Engineer: An arginine stands among acidic and hydrophobic side chains on the strands of our target, a GerMN domain-containing protein from Actinomyces.

The target sequence is: MTSQTTPPPTDSTPSKRRGPKRRDVVFGLATALTLTGVGVRKWMRTPTPEPDTTPFADYFTGRAPVMSEPTVDTEHVSTKSWGVRTFLTLEENTPVEDAIALIQSAYTDLAANVEGLAHATLLIGWNGTGPAGEDLYTAIDVDLVRPRSELDFQCERLRVAAGLNQGAISDITIPLETDDAIAISHIEADSLPADAVLAPPAAADGTALAYEDRLGIGSTSLTISATSDVDLSGVPLDAVLAALPGGAEDPSREPIVTLDAVGPGYADGLPTIDIYEQDLSLDEAELILRAFDGAEGQHAIRLQVASPPDSEMRFLLTDGTLTQDPSWHTAEEEMADLLGRL

The starting minibinder, 92 residues long, is: MKIVNLLRHQIHLIERKYGDEAKNVVENLREALADAAWDAKDQGDPDDDPDAFHRDFIRLFTQYADDDGVSDDTIWKFQSYLTFEVHVRYLR

Predicted starting complex, target first:
């Protein structure tokens, strides 16, 4: 990480390419002069002084388990508000509880130094070894200006996430926003690992947790957006992954699969699997749909073929039977054709 | 261009996650990415210094979103999300 000091906003003008699209030119000379006070003055306001980063750097320098020289950057959002970003690397194999203790101490000890800041983030990362001897990277991002209850929730998310690893997780990261999912990544594999996040736990107090698990399976990019209150293990992911184009036979084909318990498809109360590949054919779509044949449970399926255009198709799996989504009217003939083939 | 493709992908994910609520922000992000990529053409491959490219992209996004009246909290949210994805997950 490099230190970045955001200068006072005297001139942060966009690149030369932005210039031809200037809105004030569109209104003509008289109109442009009349309007300059409203739109243009917004970025010409006297800036708030850049924060002093020295207290943050001094606090973490030489403080176990911090291994690196702290990097402390400023980032200003508008003419009057600043954030401070502190980046730390901890010693290899730092226990989760020691990282949490550092966060809790910083929250208390830097309380006076965060006064007046819009944000004061602390992003901590470290390398370690997982339960099967694999390399593991762990990170957590917290905002020291927020209530202690949010800081405690971030720390709880870290504890829970660390418990998920059975040997195939390579990254655990807790993003800054409490409503952003816990980020998990897996070691690349040829098949779905046992610790893929399909039925994850809630917090110790029962609070629901959201997860985003990113997996590379052969040439397929798989993302699982899971919640602790929805069990995704009924989706036939192994069969679906085996049916996709790509892999060793054609590594240039790189399907994208998203399994989503919380996204737009979740609004229908069903787990939704979305399958995309740039050159996907109807014949390939048929093979993918056959992976769901006889599968139990209730799922929504979205996939798109390369030709014809506007070819998004939506299917429902209900009690082992695949049907068209009755509310979806794009590509109806293709959907009926595919279902007739099965 | 790995960093450009990463950022393009992240902008797509933001659009899917937030839908119409993020429409203006997504436009600001796409314009900033295009302009950052254009600036980098005269200076070399963005992948030679991905951190510098990311900082320029964030600076442009911040400016464009502020110009369009996006709130400070919203700008900071997406700055933080994208900084996290680049520095913690991609560049670490």
């Amino acid at each position: 990480m490099t230190s970045q000091t955001t200068p006072p906003p005297t001139d942060s003008t966009p690149s030369k390419r932005r210039g031809p699209k200037r809105r004030d030119v569109v209104f003509g000379l008289a109109t442009a002069l009349t309007l300059t006070g409203v739109g243009v003055r917004k970025w010409m306001r006297t800036p708030t002084p850049e924060p002093d980063t020295t207290p943050f750097a001094d606090y973490f320098t030489g403080r176990a388990p911090v291994m690196s020289e702290p990097t402390v950057d400023t980032e200003h959002v508008s003419t009057k508000s600043w954030g401070v970003r502190t980046f730390l690397t901890l010693e290899e194999n730092t226990p989760v509880e020691d990282a949490i203790a550092l966060i809790q101490s910083a929250y208390t000890d830097l309380a006076a130094n965060v006064e007046g800041l819009a944000h004061a983030t602390l992003l901590i990362g470290w390398n370690g070894t997982g339960p099967a001897g694999e390399d593991l990277y762990t990170a957590i991002d917290v905002d020291l200006v927020r209530p202690r209850s949010e800081l405690d929730f971030q720390c709880e998310r870290l504890r829970v996430a660390a418990g998920l690893n059975q040997g195939a997780i390579s990254d655990i990261t807790i993003p800054l926003e409490t409503d952003d999912a816990i980020a998990i990544s897996h070691i690349e594999a040829d098949s779905l690992p046992a610790d893929a996040v399909l039925a994850p736990p809630a917090a110790a107090d029962g609070t629901a947790l959201a997860y985003e698990d990113r997996l590379g399976i052969g040439s397929t990019s798989l993302t699982i957006s899971a919640t602790s209150d929805v069990d995704l293990s009924g989706v036939p992911l192994d069969a679906v992954l085996a049916a996709l184009p790509g892999g060793a036979e054609d590594p240039s084909r790189e399907p994208i699969v998203t399994l989503d318990a919380v996204g737009p498809g979740y609004a229908d109360g069903l787990p939704t699997i979305d399958i995309y590949e740039q050159d996907l054919s109807l014949d390939e779509a048929e093979l993918i749909l056959r992976a769901f044949d006889g599968a139990e449970g209730q799922h929504a399926i979205r996939l798109q073929v390369a030709s014809p255009p506007d070819s998004e198709m939506r299917f429902l799996l209900t009690d082992g039977t695949l049907t068209q989504d009755p509310s979806w009217h794009t590509a109806e003939e293709e959907m009926a054709d595919l279902l007739g083939r099965l | 261009m790995k960093i450009v493709n990463l950022l393009r992908h992240q902008i797509h994910l933001i659009e899917r996650k937030y839908g119409d609520e993020a429409k203006n922000v997504v436009e600001n992000l796409r314009e900033a990415l295009a302009d950052a990529a254009w600036d980098a053409k005269d200076q070399g491959d963005p992948d030679d210094d991905p951190d510098a490219f990311h900082r320029d992209f964030i600076r442009l996004f911040t400016q464009y979103a502020d110009d369009d009246g996006v709130s400070d909290d919203t700008i900071w949210k997406f700055q933080s999300y994208l900084t996290f994805e680049v520095h913690v997950r991609y560049l670490r």

How do they meet?

Analyst: Mainly through binder helix 4, whose Ser80 hydrogen-bonds to that arginine, target Arg85, while binder Trp76 and Phe84 lie against the strands. All structures and outcomes here are computed predictions, with no measured affinity behind them. Each round is compared with the best design so far, the parent sequence.

Engineer: What does p.Arg92Phe do at the binder's C-terminal end?

Analyst: It is predicted to be harmful. Arg92 rests against target Tyr137 and forms a salt bridge with target Asp171. Phenylalanine cannot supply that charge, which may explain the loss, though the variant has no reliable pose to inspect.

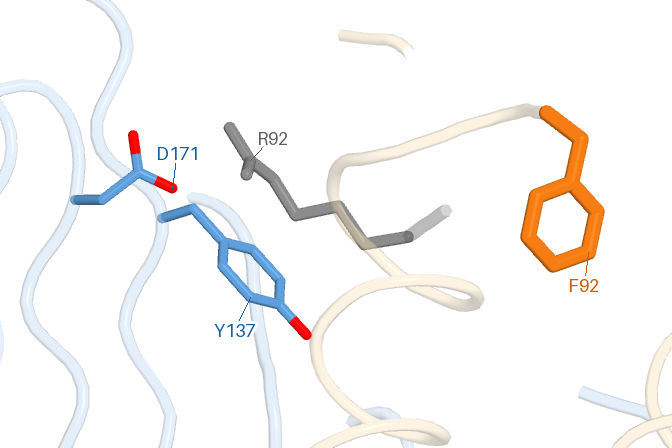
Close-up of p.Arg92Phe laid onto the earlier pose, with the old side chain gray, the new one orange, and target Tyr137 and Asp171 blue. The close-ups each come from a single predicted structure, whose polar contacts are dashed; the text counts only contacts that most of the models share.

Engineer: How about p.Asp67Phe in helix 3, with p.Asp73Ala and p.Gln79Asn in helix 4?

Analyst: Predicted affinity decreases. The original contacts are light: Asp67 brushes target Lys42, Asp73 target His119, and Gln79 target Glu75, His76, Val77 and Arg85. The variant cannot be placed with confidence, and no single mutation can take the blame.

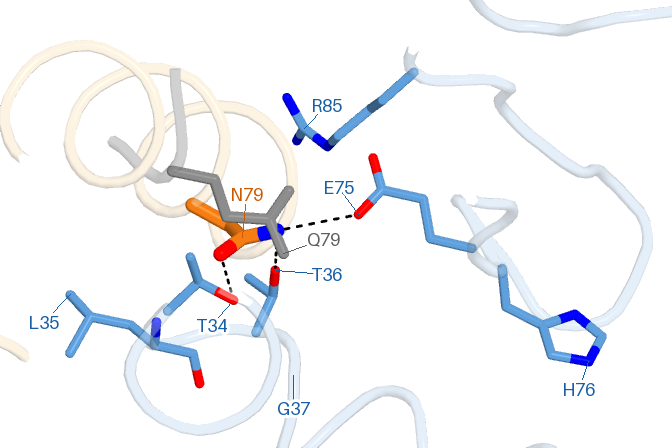
The p.Gln79Asn mutation, with target residues including Glu75, His76 and Arg85.

Engineer: And p.Ser80Asn, in helix 4?

Analyst: Predicted affinity increases greatly, and this becomes the parent sequence. Asn80 keeps serine's hydrogen bond to target Arg85, adds one to target Asp141 and touches target Leu176. Its longer amide can both donate and accept hydrogen bonds, which probably suits a spot between basic and acidic residues. The pose also shifts, bringing binder His87 against target Leu123.

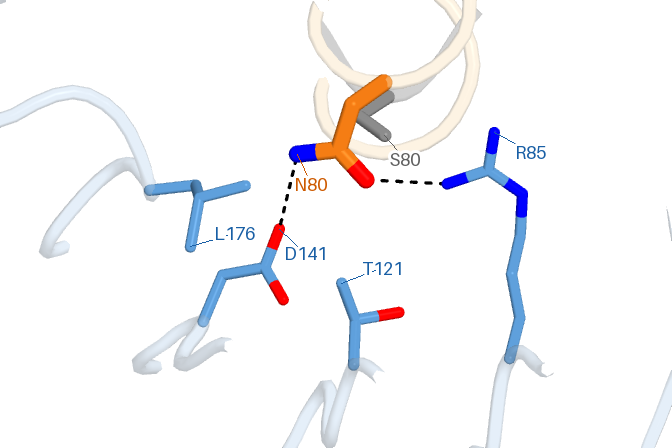
The p.Ser80Asn mutation, with target Arg85, Thr121, Asp141 and Leu176.

Engineer: What comes of p.Lys23Ala, in helix 2?

Analyst: It is predicted to be very harmful. Lys23 has no lasting contact with the target, and the alanine variant yields no dependable pose, so the contacts leave this unexplained.

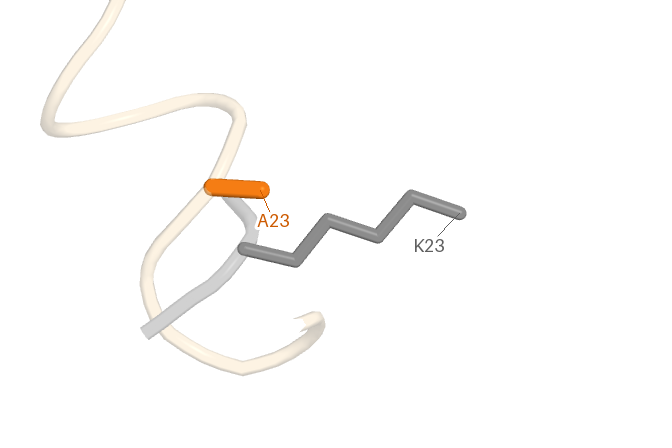
The p.Lys23Ala mutation laid onto the earlier pose, with no target residue near enough to draw.

Engineer: What about p.Asp42Leu, further along that helix?

Analyst: Predicted affinity decreases. Neither side chain holds on to the target. As the pose moves, binder Asp72 meets target Ser78 and binder Arg89 hydrogen-bonds to target Ser185, while binder Ile58 leaves target Glu75. Any cost of trading charge for a hydrophobic group here seems indirect.

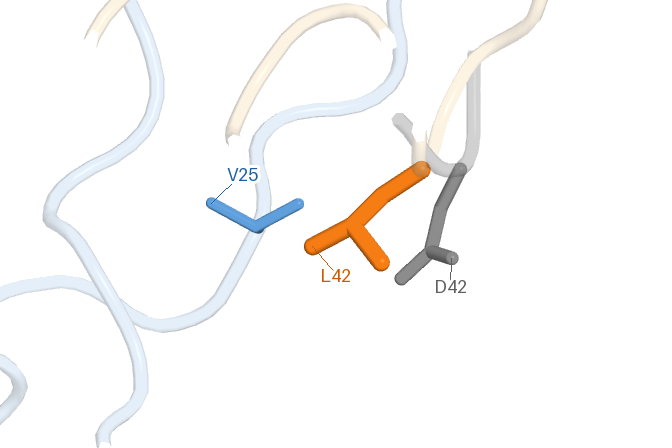
The p.Asp42Leu mutation, with the old binder laid onto the new pose and target Val25 shown.

Engineer: How does p.Asp35Ser fare, also in helix 2?

Analyst: It is predicted to be helpful and joins Asn80 in the parent sequence. Asp35 grazes target Arg17 and Arg18, whereas the small, neutral serine grazes target Lys21. Binder Asn80 settles against target Arg85, and binder Ile58 loses target Glu75. The shift may matter more than serine's own faint contact.

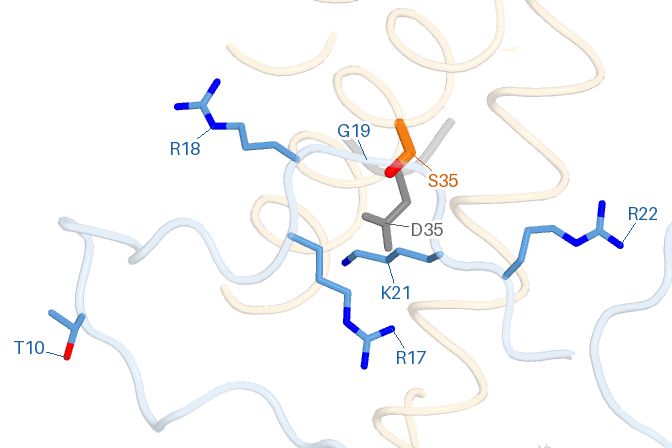
The p.Asp35Ser mutation, with target residues including Arg17, Arg18 and Lys21.

Engineer: What does p.Lys23Ala do on this background?

Analyst: Predicted affinity decreases sharply, so Lys23 stays. Neither residue engages the target steadily, but the binder moves. Its Trp76 gains a hydrogen bond to target Glu75 and contact with Leu176 while leaving Gly83. Binder Arg55 loses its salt bridge to target Asp73, and binder Asp72 its hydrogen bond to target Ser78. Those distant losses might contribute.

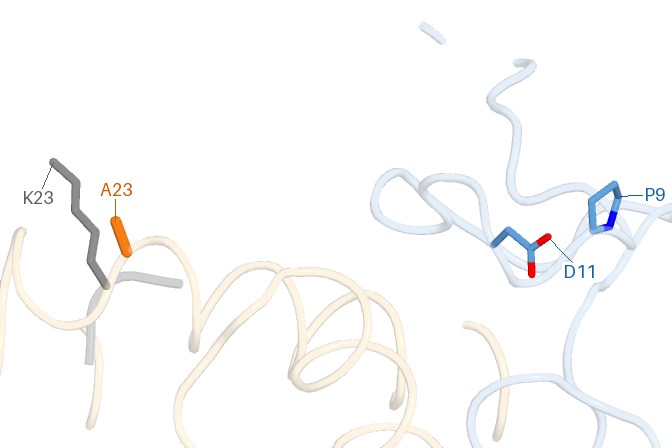
The p.Lys23Ala mutation, with target Pro9 and Asp11.

Engineer: And p.Gln79His, back in helix 4?

Analyst: This mutation is predicted to be very harmful. Gln79 lies against target Glu75, and histidine keeps that contact and adds a hydrogen bond. Elsewhere, binder Tyr64 reaches target Arg17, but binder Val88 leaves target Tyr137. The rigid ring may seat the helix less well, so an extra hydrogen bond is no guarantee of improvement.

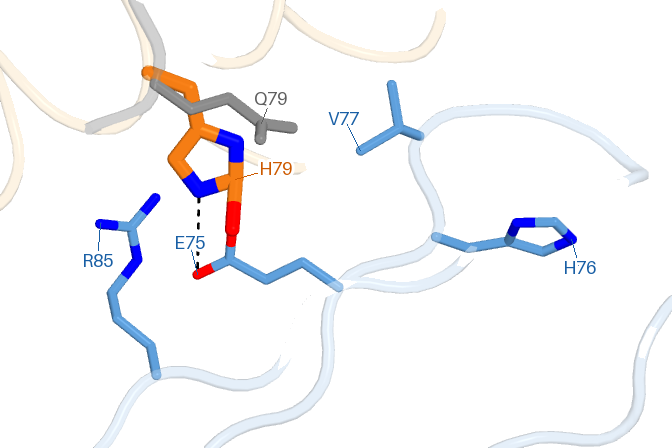
The p.Gln79His mutation, with target Glu75, His76, Val77 and Arg85.

Engineer: What happens with p.Asn24Ile, in helix 2?

Analyst: Predicted affinity increases, and Ile24 enters the parent sequence. Neither residue has a stable target contact. Binder Trp76 gains a hydrogen bond to target Glu75 and trades Gly83 for Leu176, while hydrogen bonds from binder Tyr18 to target Asp180 and binder Asp72 to target Ser78 disappear. The same Trp76 changes accompany p.Lys23Ala, so they cannot alone explain the gain. Isoleucine may simply suit the helix better than asparagine.

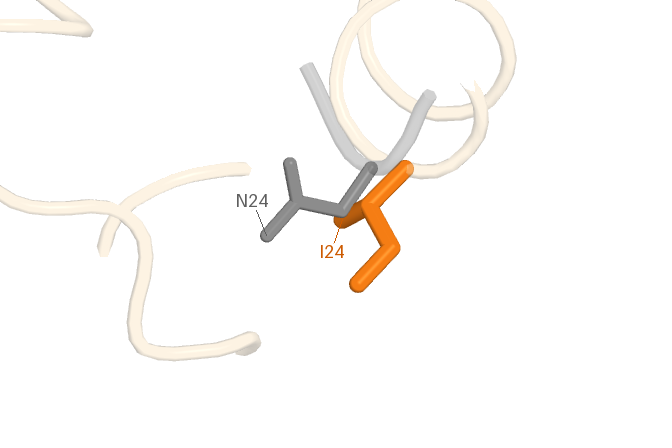
The p.Asn24Ile mutation, with no target residue near enough to draw.

Engineer: This round combines p.Trp38Glu in helix 2 with p.Asp72Glu and p.Val88Ile in helix 4. What is the result?

Analyst: Together they are predicted to be very harmful. Position 38 has no steady partner either way. Asp72 has a salt bridge with target Lys42 and touches Ser78; the longer glutamate loses the bridge, touches target Val77 and Ser78, and hydrogen-bonds to Ser81. Ile88 keeps valine's contacts with target Tyr137 and Thr173 but loses Ala139. Binder Trp76 also drops its bond to target Glu75. The mutations' effects cannot be separated.

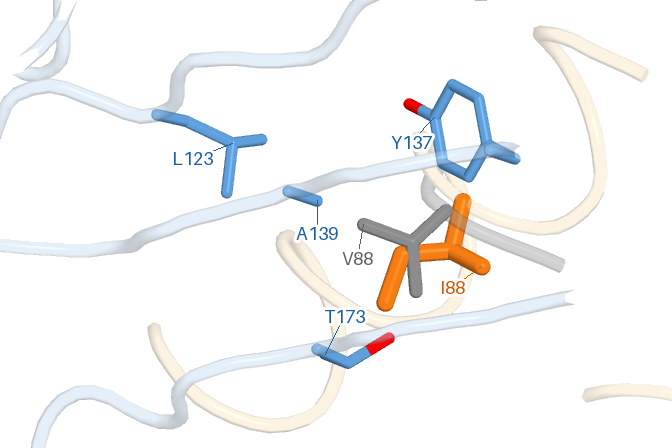
The p.Val88Ile mutation, with target Leu123, Tyr137, Ala139 and Thr173.

Engineer: How about p.Phe84Met, in helix 4?

Analyst: Predicted affinity decreases steeply. Phe84 covers target Leu123, Asp141, Thr173, Ile174 and Pro175, whereas methionine misses Asp141 and Ile174. Binder Val88 also leaves target Thr173. Binder Tyr18 regains its bond to target Asp180 and binder Glu85 pairs with target Arg214, but these apparently cannot replace a broad, flat ring on this patch.

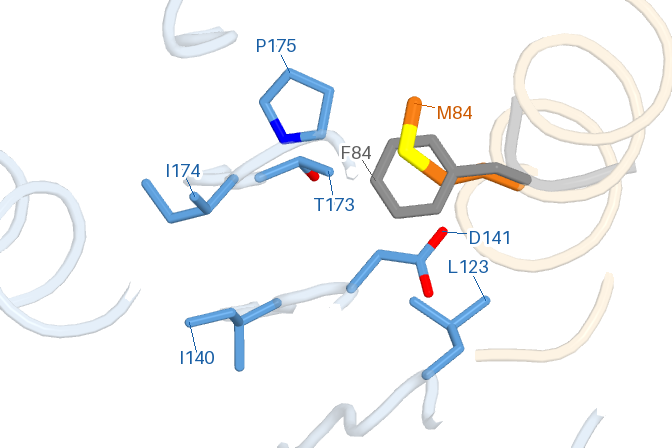
The p.Phe84Met mutation, with target Leu123, Ile140, Asp141, Thr173, Ile174 and Pro175.

Engineer: What does p.Gln63Lys do in helix 3?

Analyst: It is predicted to be harmless, with no real gain, so the parent sequence stays. Gln63 has no regular target partner, and lysine only skims target Arg18 in a shifted pose.

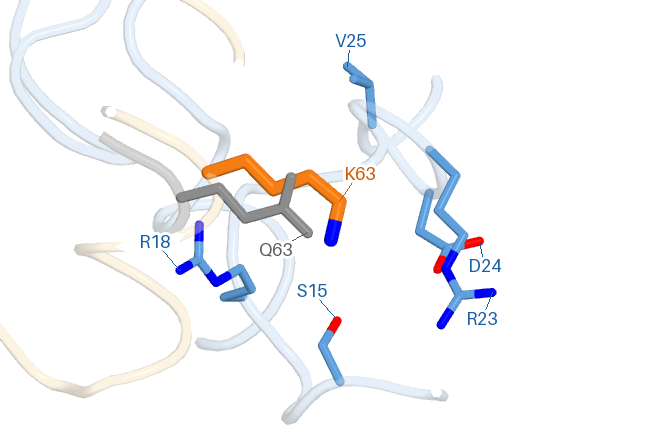
The p.Gln63Lys mutation, with target residues including Arg18, Arg23 and Asp24.

Engineer: And the opposite charge, p.Gln63Glu?

Analyst: Predicted affinity is about unchanged, and Gln63 is retained. Glutamate picks up a contact with target Gly39. Since either charge is tolerated, this position probably contributes little to the interface.

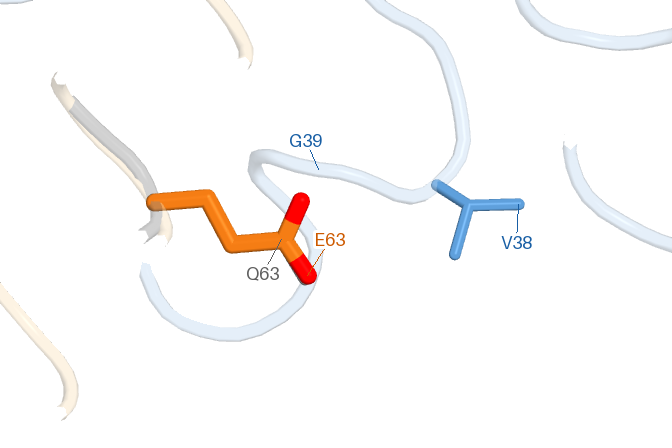
The p.Gln63Glu mutation, with the old binder laid onto the new pose and target Val38 and Gly39 shown.

Engineer: What about p.Arg59Ile, in the same helix?

Analyst: It is predicted to be harmful. The pose moves, but neither residue touches the target consistently, so the contacts offer no explanation. A branched hydrophobic side chain may suit this helix position less well than arginine.

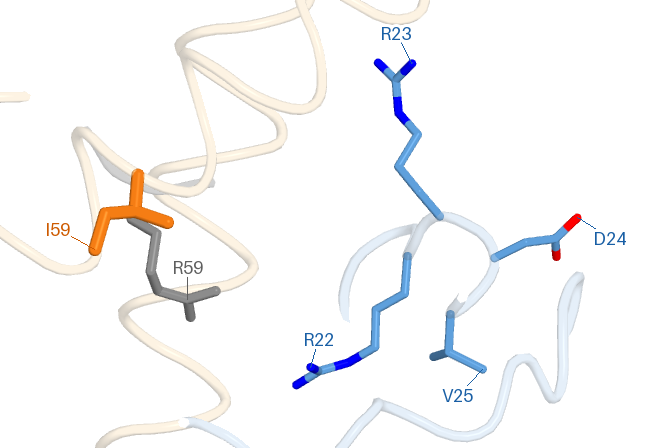
The p.Arg59Ile mutation, with target Arg22, Arg23, Asp24 and Val25.

Engineer: How do p.Lys23Ala and p.Ser35Asp in helix 2 fare with p.Arg55Lys in helix 3?

Analyst: Predicted affinity increases, and all three are carried forward. Positions 23 and 35 have no firm target contact before or after. In the shifted pose, Lys55 forms a salt bridge with target Asp73, which Arg55 lacks in the parent sequence. That could help, but no variant isolates it. Ala23 alone is predicted to be very harmful on earlier backgrounds, and Asp35 undoes a favorable mutation, so context appears to matter.

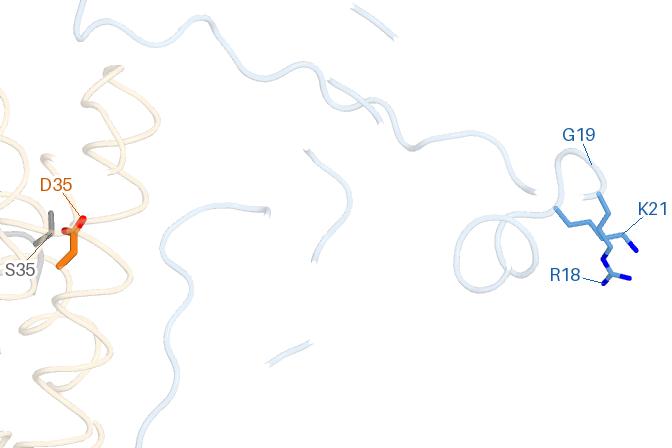
The p.Ser35Asp mutation, with target Arg18, Gly19 and Lys21.

Engineer: Which design ranks highest overall?

Analyst: That one, which differs from the start by p.Lys23Ala, p.Asn24Ile, p.Arg55Lys and p.Ser80Asn. Its predicted affinity is far higher, and its interface is modelled with confidence.

Its sequence is: MKIVNLLRHQIHLIERKYGDEAAIVVENLREALADAAWDAKDQGDPDDDPDAFHKDFIRLFTQYADDDGVSDDTIWKFQNYLTFEVHVRYLR

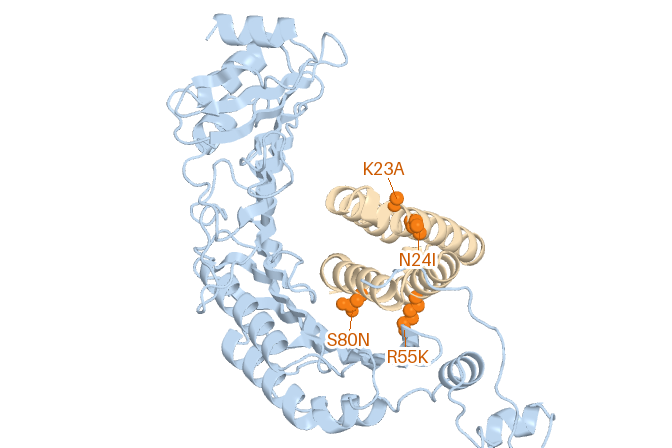
The whole final complex, with the target pale blue, the binder pale orange and side chains that differ from the start as orange spheres.

Engineer: So what does this target want from a binder?

Analyst: The predictions favor a helix laid along its strands, with an amide at binder position 80 bridging target Arg85 and Asp141, and an aromatic ring at 84 covering the patch around target Leu123 and Pro175. Binder Trp76 spreads over target Val77, His119, Thr121 and Leu176, binder Gln79 hydrogen-bonds to target Glu75 and Arg85, and compact binder Val88 fits by target Tyr137 and Ala139.

Around that core, the favored design meets target acids with positive charges: binder Arg92 with Asp171, Lys55 with Asp73, and Lys17 with Asp180. The roles of Lys17, Lys55, Trp76 and Val88 rest on modelled contacts, as none is varied alone.

Binder position 63 tolerates either charge. The predictions argue against methionine at 84, histidine at 79, phenylalanine at 92, and hydrophobic replacements for the charges at 42 and 59. Away from the interface, they favor isoleucine at 24 and support alanine at 23 only in its final combination.